The nanobody covers a patch of its target where greasy residues sit among positively charged ones. The target is a DUF448 domain-containing protein from Actinomycetes, and the sequence shown may be only one domain of it. Each effect described here rests on how a structure-prediction model rates the interface, so structures and outcomes alike are computed, not measured.

Target: MFKGAKMGAIRRCLGCRESDAVENLLRCVAKENRVVVDGKAKETGRGAWVHLNFECLSLSLTRRAWSRALKQGSQLDCSELNDLSRSPDLAKNRLNG

Starting nanobody: QVQLQESGGGLVQAGGSLRLSCAASGTISIILPAGWYRQAPGKEREFVATIRLGGLTDYADSVKGRFTISRDNAKNTVYLQMNSLKPEDTAVYYCAVLTPLGALAGEEFDYWGQGTQVTVSS

The predicted pose of the binder on its target:
């Protein structure tokens, strides 16, 4: 592994629980009691990751997974991710880039 | 492909109001965060406001309390209500959005509008 060519870190998808390169995952953070997508990883604090597809987003929205992963004591508002999971593009296909 | 079109700019007296709109068109189903930035002559582009898909907002200190960002997700349109305008608000205003593919690619915003001029006179 060459230093100058090192890829990003490996993270586990909060939906399917499979590991992947961070470039293939959405980073999300807690902000003002909500789970929000952090596109460029500019938000400070603990993050968690999920694949950008309907199945993984839907799985991540069960069993309070985001509150646990982000170390929040209260249930987080996941409406942003729920809206994203229901978008027409994700409902039909995985986004392969 | 996404195209952003700003509208609502113009000339207004100090103390007045304007409402900017940014309509997204093309091959897009959902916008994550959207925002407004501005650039005055001879200055660098600066942050004005953002709004996330779920409605969470953020504002530059210089506009807080005077400007309100909002969005209509059904129309893929973002708005900036600008009240109590000052000559210092004179600038070209740009909208920016982040799509899901841009987010996956690590972009802060992946599409920008062409800008609309706001001029606030004495």
């Amino acid at each position: 592994m060459f230093k100058g060519a090192k890829m990003g870190a490996i993270r586990r998808c909060l939906g399917c629980r499979e590991s992947d390169a961070v470039e293939n995952l959405l980073r999300c953070v807690a902000k003002e009691n909500r789970v929000v997508v952090d596109g460029k990883a500019k938000e400070t604090g603990r993050g968690a990751w999920v694949h950008l597809n309907f199945e993984c987003l839907s799985l991540s929205l069960t069993r309070r997974a985001w509150s646990r992963a982000l170390k929040q004591g209260s249930q987080l508002d996941c409406s942003e991710l729920n809206d994203l999971s229901r978008s027409p593009d994700l409902a039909k296909n995985r986004l392969n880039g | 492909q996404v195209q952003l079109q700003e509208s609502g700019g113009g000339l207004v007296q100090a103390g007045g109001s304007l409402r900017l709109s940014c309509a997204a068109s093309g091959t897009i189903s959902i916008i994550l965060p959207a925002g407004w930035y501005r650039q005055a002559p001879g200055k660098e582009r600066e942050f004005v406001a953002t709004i996330r898909l779920g409605g969470l907002t953020d504002y530059a200190d210089s506009v807080k309390g005077r400007f309100t960002i909002s969005r209509d997700n059904a129309k893929n349109t973002v708005y900036l209500q600008m009240n109590s305008l000052k000559p210092e608000d004179t600038a070209v205003y740009y909208c920016a959005v982040l799509t899901p593919l841009g987010a996956l690619a690590g972009e802060e915003f992946d599409y920008w509008g062409q800008g609309t001029q706001v001029t606030v006179s004495s």

Residues are numbered sequentially along each chain shown, not by an antibody scheme.

On the target, lysines and arginines (K31, R34, K40, K42) lie close to hydrophobic residues (L25, V36, V37, L52, L84), with a few acidic residues (E43, D83, D89) nearby. The starting nanobody meets this patch with all three of its loops. In CDR1, I30 and L32 rest against target L84, while S29 hydrogen-bonds to target D89. In CDR2, R52 forms a salt bridge with target E43, and its side chain also hydrogen-bonds to the backbone of target V37. L53 and L56 lie against target E80 and K31 respectively. In CDR3, P100 and L104 cover target L52, and E108 pairs with target K42.

## G106R

Does G106R, in CDR3, disrupt the nanobody's predicted association with the target?

No, association is predicted to be promoted, and the mutation is kept. G106 has only glancing contact with target G39 and K40. R106 hydrogen-bonds through its side chain to the backbone of target V22 and L25, and also rests against target A41. Nearby, E108 moves its salt bridge from target K42 to K40. A likely reason for the gain is that arginine brings a long, polar side chain where glycine has none.

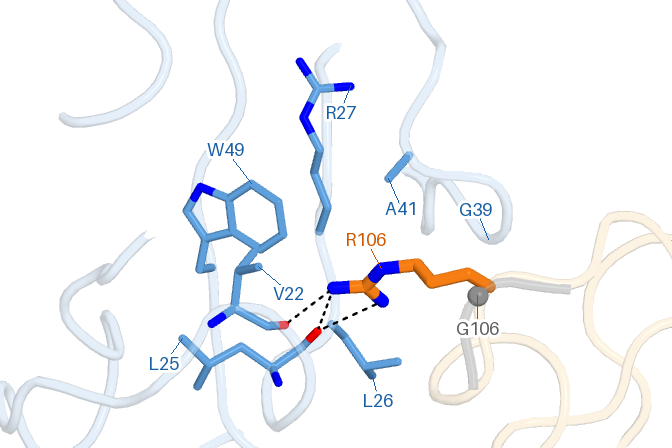
Close-up of G106R, with the old side chain in gray, the new one in orange and target residues including V22, L25 and A41 in blue. These views use one predicted model apiece and draw its polar contacts as dashes; a bond that most other predictions lack is treated as absent in the text.

## D58E+E107N+E108D

I'm curious, and would appreciate your insight, about whether D58E+E107N+E108D, one mutation in CDR2 and two in CDR3, leaves the target bound more firmly than the working design does.

Yes, more firmly, by prediction, and all three mutations are carried forward. D58 has no steady partner, whereas E58 forms a salt bridge with target K31, perhaps because glutamate is one carbon longer. Position 107 touches target G39 and K40 only lightly before and after. D108 stays against target K40 but gives up the salt bridge that E108 made. The gain belongs to the set, since no single mutation is isolated.

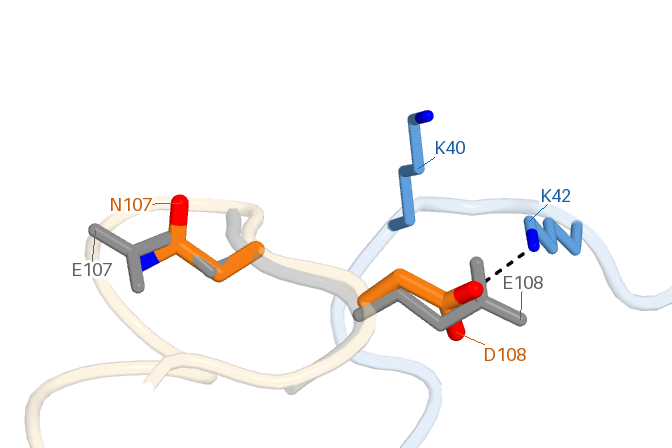
Close-up of E107N and E108D, with target residues K40 and K42.

## R106G

Is R106G, which returns this CDR3 position to glycine, deleterious to predicted binding of the target?

Yes, strongly deleterious by prediction, so the working design keeps R106. The side-chain hydrogen bonds to the backbone of target V22 and L25 disappear, leaving G106 with slight contact to target G39 and K40. As this is the only mutation, the loss can be assigned to it. Glycine simply has no side chain with which to replace those bonds.

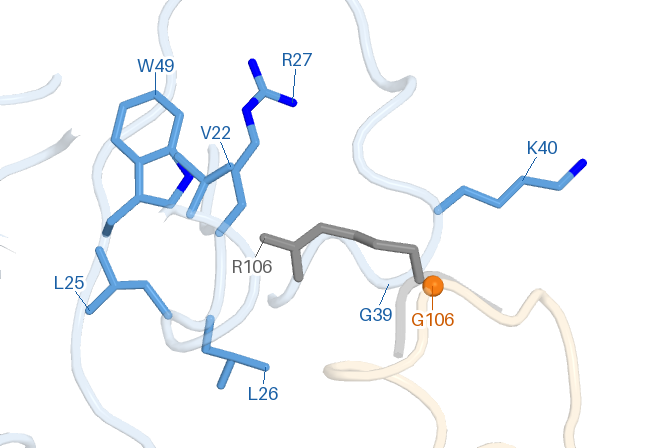
Close-up of R106G, with target residues including V22, L25, G39 and K40.

## L56I+R106G+N107E

State whether L56I+R106G+N107E, one mutation in CDR2 and two in CDR3, is favourable or unfavourable for predicted binding.

Unfavourable, and by a wide margin in the prediction; the working design is unchanged. In it, L56 lies against target K31 and E32, R106 holds the backbone of target V22 and L25, and N107 has little contact. The model finds no dependable placement for the variant, so its new contacts can't be read. Losing the arginine probably contributes, as R106G is costly by itself, but this variant says nothing separate about L56I or N107E.

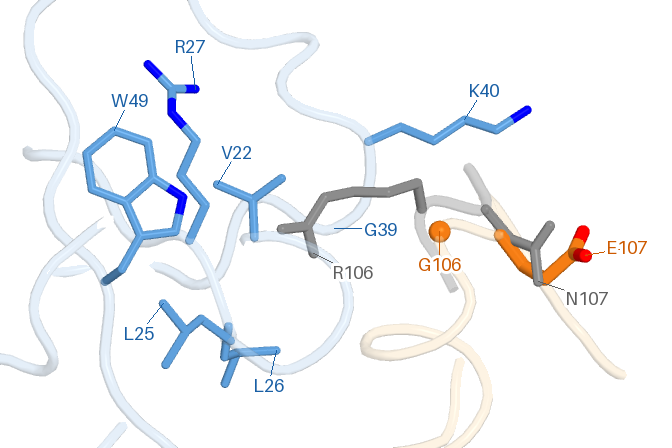
Close-up of R106G and N107E, with target residues including V22, L25, G39 and K40.

## E58D+R106G+N107E

Does E58D+R106G+N107E, again spanning CDR2 and CDR3, disrupt the nanobody's predicted association with the target?

Yes, association is predicted to be severely disrupted, and none of the mutations is kept. At stake are the salt bridge from E58 to target K31 and the hydrogen bonds from R106 to the backbone of target V22 and L25. The variant's pose is too uncertain to show what replaces them. The missing arginine side chain is again a probable part of the cause, while the share due to E58D or N107E stays unknown.

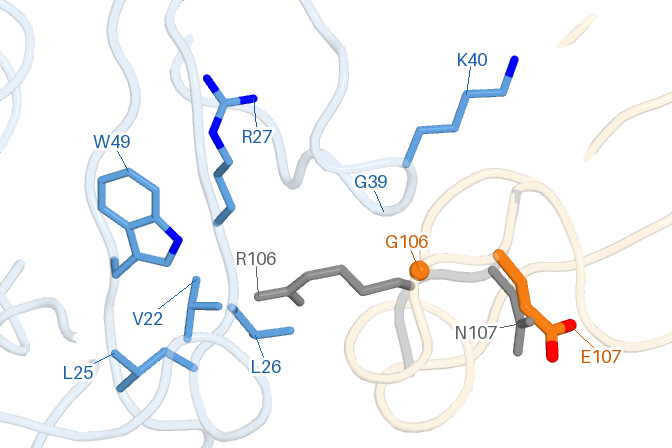
Close-up of R106G and N107E, with target residues including V22, L25, G39 and K40.

## S29G+G54S+E58Y

I'm curious, and would appreciate your insight, about whether S29G+G54S+E58Y, one mutation in CDR1 and two in CDR2, leaves the target bound more firmly than the working design does.

No, far less firmly, by prediction, and the working design stands. There, S29 touches target P88 and hydrogen-bonds to target D89, G54 makes a backbone hydrogen bond to target R34, and E58 pairs with target K31. No reliable pose emerges for the variant. One plausible factor is that tyrosine lacks the negative charge that E58 offers to target K31, but the three mutations can't be separated.

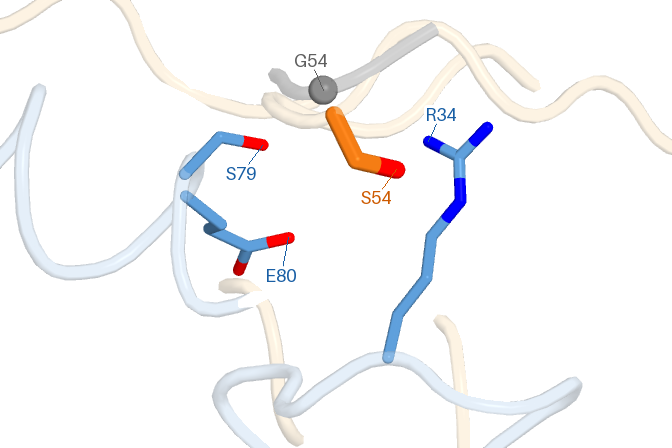
Close-up of G54S, with the variant laid onto the earlier design's pose and target residues R34, S79 and E80 drawn.

## L53S+L56I+L104F

Is L53S+L56I+L104F, which alters two leucines in CDR2 and one in CDR3, deleterious to predicted binding of the target?

Yes, severely deleterious by prediction, so all three leucines remain. In the working design, L53 rests on target E80 and D83, L56 on target K31 and E32, and L104 on target N24, L25 and L26. The variant has no trustworthy pose to compare with these. Phenylalanine is bulkier than leucine and may not suit the space at 104, though the combination leaves that unproven.

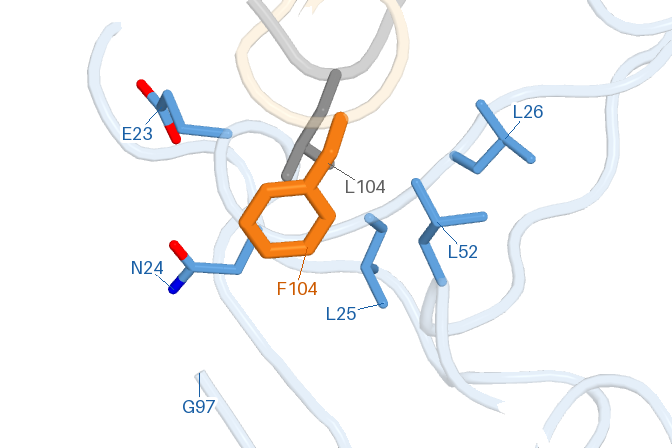
Close-up of L104F, with target residues including N24, L25, L26 and L52.

## G54A+L56I+D108E

State whether G54A+L56I+D108E, two mutations in CDR2 and one in CDR3, is favourable or unfavourable for predicted binding.

Favourable, by prediction, and all three mutations enter the working design. A54 keeps the backbone hydrogen bond to target R34, adds another to target E80, and rests against E80. I56 still covers target K31 and E32 and now reaches R34 too. E108 regains the salt bridge with target K40 that D108 lacks, probably helped by its extra length. S29 loses its contact with target P88. The credit is shared, because no mutation is tested alone here.

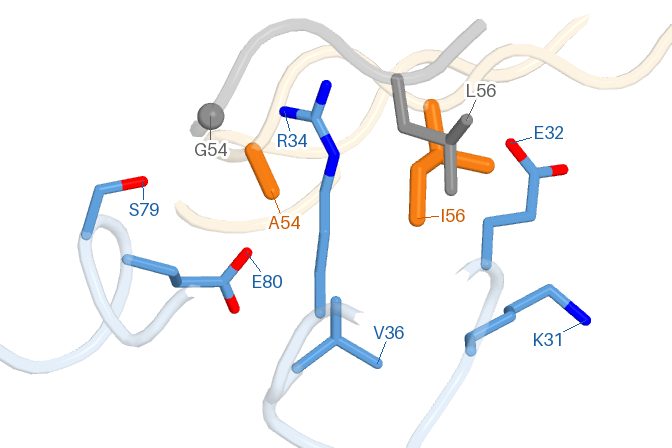
Close-up of G54A and L56I, with target residues including K31, E32, R34 and E80.

## I56G

Does I56G, a single mutation in CDR2, disrupt the nanobody's predicted association with the target?

Yes, association is predicted to be severely disrupted, and I56 stays. I56 lies across target K31, E32 and R34; G56 keeps only a faint touch on R34. Nearby, R52 also loses its side-chain hydrogen bond to the backbone of target V37. The likely cause is the loss of a bulky hydrophobic side chain, and here the effect can be pinned on one position.

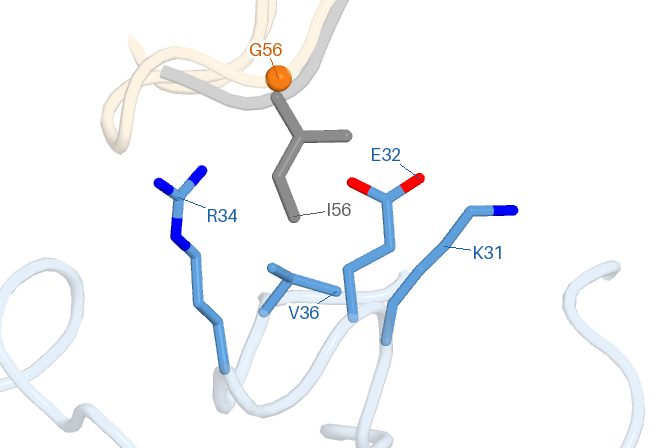
Close-up of I56G, with target residues K31, E32, R34 and V36.

## I30L+L104D+R106G

I'm curious, and would appreciate your insight, about whether I30L+L104D+R106G, one mutation in CDR1 and two in CDR3, leaves the target bound more firmly than the working design does.

No, far less firmly, by prediction, and nothing is carried forward. In the working design, I30 touches target D83, L84 and S87, L104 covers target N24, L25 and L26, and R106 hydrogen-bonds to the backbone of V22 and L25. The variant can't be placed with confidence. L104D would set a negative charge beside target leucines, a probable handicap on top of the lost arginine. I30L can't be judged in this company.

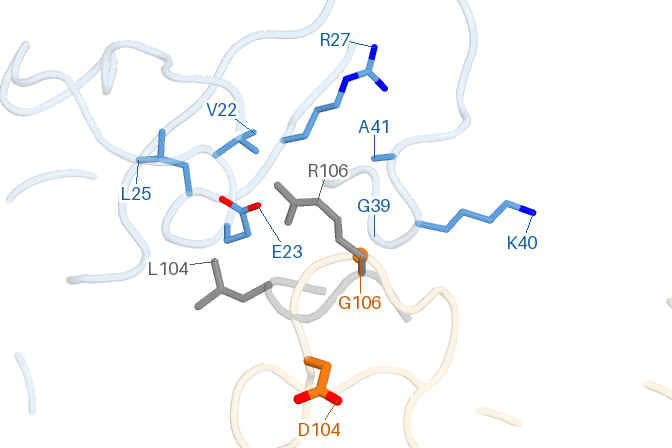
Close-up of L104D and R106G, with the variant laid onto the earlier design's pose and target residues including V22, L25, G39 and K40 drawn.

## I28V+R106G+N107D

Is I28V+R106G+N107D, one mutation in CDR1 and two in CDR3, deleterious to predicted binding of the target?

Yes, severely deleterious by prediction; the working design is retained. I28 only grazes target D89, and V28 has no steady contact. Position 107 has slight contact with target G39 and K40 either way. The clear change is at 106, where the hydrogen bonds to the backbone of target V22 and L25 vanish. S29 regains contact with target P88, evidently too little to compensate. The lost arginine side chain is the likeliest reason, in line with R106G alone.

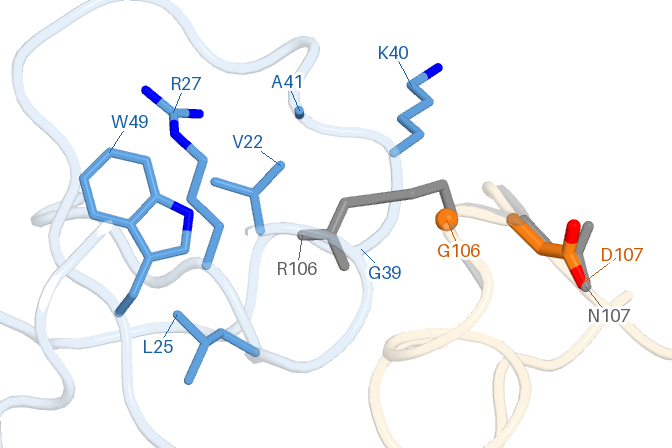
Close-up of R106G and N107D, with target residues including V22, L25, G39 and K40.

## A103R+L104Y+E108D

State whether A103R+L104Y+E108D, all in CDR3, is favourable or unfavourable for predicted binding.

Unfavourable, very much so in the prediction, and the working design does not change. In it, A103 lightly touches target L26, V37 and G39, L104 covers target N24, L25 and L26, and E108 pairs with target K40. The variant yields no clear pose. A large, charged arginine in place of a small alanine may crowd this greasy area, but the mutations arrive together and the contacts can't settle it.

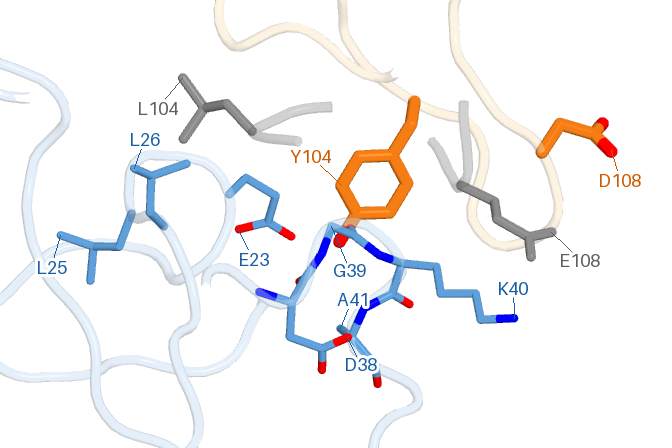
Close-up of L104Y and E108D, with the variant laid onto the earlier design's pose and target residues including L25, L26, G39 and K40 drawn.

## I56S+E58D+R106G

Does I56S+E58D+R106G, two mutations in CDR2 and one in CDR3, disrupt the nanobody's predicted association with the target?

Yes, association is predicted to be severely disrupted, and all three residues revert. The working design uses I56 against target K31, E32 and R34, E58 in a salt bridge with K31, and R106 on the backbone of V22 and L25. With the variant's pose unresolved, no replacement contacts can be described. Serine is smaller and more polar than isoleucine, which probably weakens the cover over K31, but R106G alone could account for much of the fall.

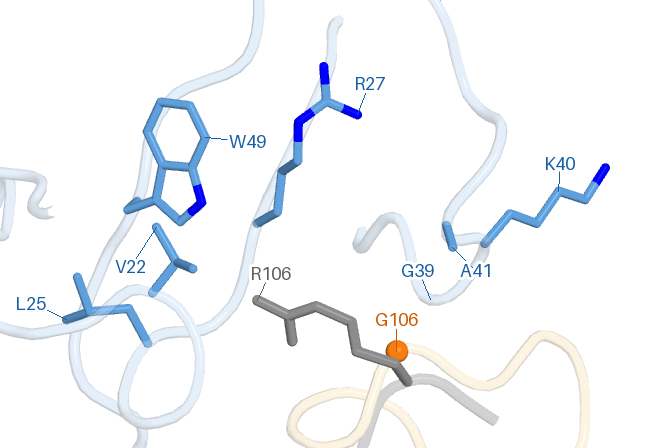
Close-up of R106G, with target residues including V22, L25, G39 and K40.

## I30V+L101K+E108G

I'm curious, and would appreciate your insight, about whether I30V+L101K+E108G, one mutation in CDR1 and two in CDR3, leaves the target bound more firmly than the working design does.

No, far less firmly, by prediction, so the working design holds. V30 keeps contact with target S87 but not with D83 or L84. Position 101 grazes target L52 before and after. G108 loses the salt bridge with target K40 and gains only a backbone-to-backbone hydrogen bond with G39. Elsewhere, I56 loses its contact with target K31 and L104 loses N24, while L53 gains D83. The missing negative charge opposite K40 probably matters, though its share is not isolated.

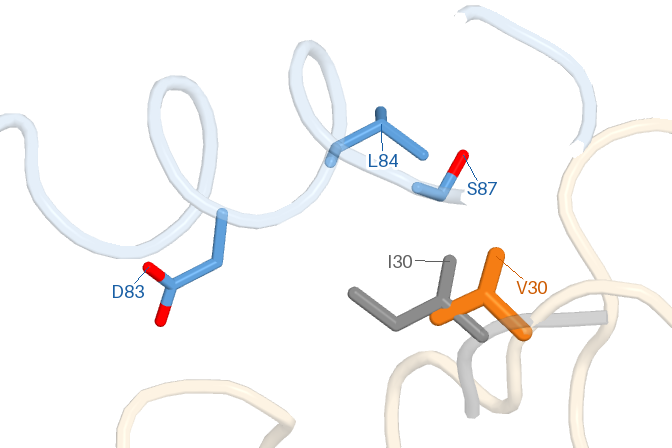
Close-up of I30V, with target residues D83, L84 and S87.

## S29R+L101F+E108K

Is S29R+L101F+E108K, one mutation in CDR1 and two in CDR3, deleterious to predicted binding of the target?

Yes, severely deleterious by prediction, and none of it is kept. In the working design, S29 hydrogen-bonds to target D89, L101 has slight contact with target L52, and E108 forms a salt bridge with target K40. The variant's pose is not dependable. E108K would put a positive charge near a target lysine, so repulsion is a reasonable suspect, with the other two mutations unresolved.

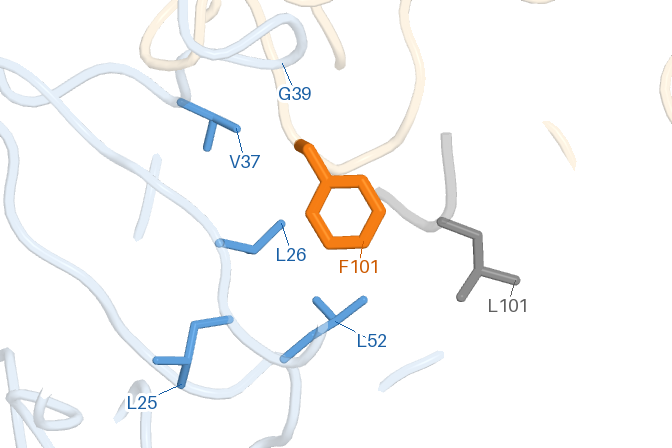
Close-up of L101F, with the variant laid onto the earlier design's pose and target residues including L25, L26, V37 and L52 drawn.

## L104V

State whether L104V, a single mutation in CDR3, is favourable or unfavourable for predicted binding.

Unfavourable, and strongly so in the prediction; L104 stays. L104 covers target N24, L25 and L26. V104 still meets N24 and L26 and picks up L52, but loses L25. Valine's shorter side chain may fill the space less well, yet the change in contacts looks small beside the size of the predicted drop, and does not fully explain it.

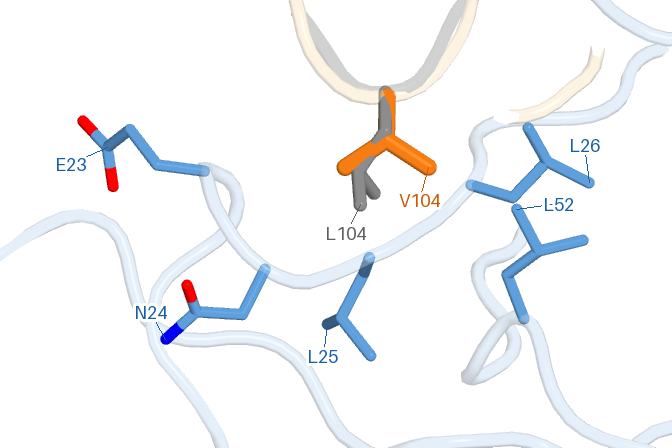
Close-up of L104V, with target residues including N24, L25, L26 and L52.

## What this target wants from a binder

The best design overall is the one that G54A+L56I+D108E produces. It differs from the start by G54A, L56I, D58E, G106R and E107N, with E108 back to its original glutamate, and its predicted improvement over the start is large.

Final nanobody: QVQLQESGGGLVQAGGSLRLSCAASGTISIILPAGWYRQAPGKEREFVATIRLAGITEYADSVKGRFTISRDNAKNTVYLQMNSLKPEDTAVYYCAVLTPLGALARNEFDYWGQGTQVTVSS

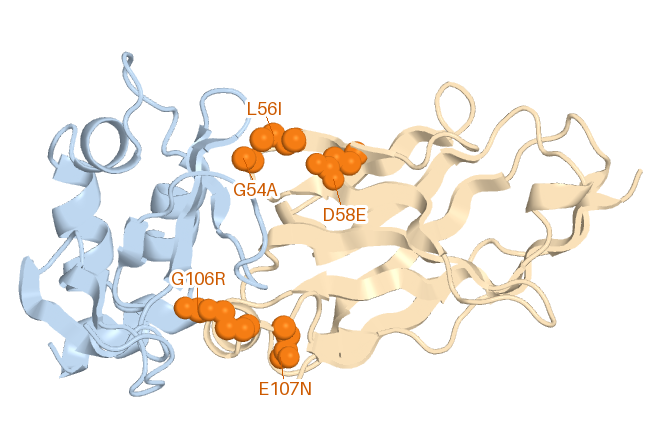
The whole final complex, with the target in pale blue, the binder in pale orange and the side chains that differ from the start as orange spheres.

The predictions favor a binder that matches both sides of this patch: greasy side chains over its hydrophobic parts, and acidic ones facing its lysines. The clearest lessons come from mutations tested alone. Position 106 wants arginine, whose side chain reaches the backbone of target V22 and L25; adding it helps, and removing it costs a great deal. Position 104 wants leucine, as even valine is predicted to be much worse; phenylalanine, tyrosine and aspartate fail too, but only alongside other mutations. Position 56 needs a bulky hydrophobic side chain over target K31 and E32. Both leucine and isoleucine serve in working designs, while glycine does not.

Other lessons are more tentative. Glutamate at 58 and 108 supplies negative charge to target K31 and K40. Aspartate at 108 appears in one improved design, so it can be tolerated, whereas glycine and lysine there appear only in variants that fare badly. Position 54 accepts alanine in the best design; serine is seen only in a losing combination. Changes at 29, 30 and 53 also occur only in losing combinations, so keeping S29, I30 and L53 is the cautious choice. R52 and L32 make contacts throughout but are never varied. Position 107 has little contact, and its own effect remains open.

Above all, the predictions advise against trimming the side chains at 56, 104 and 106, and suggest caution about placing positive charge opposite target K40.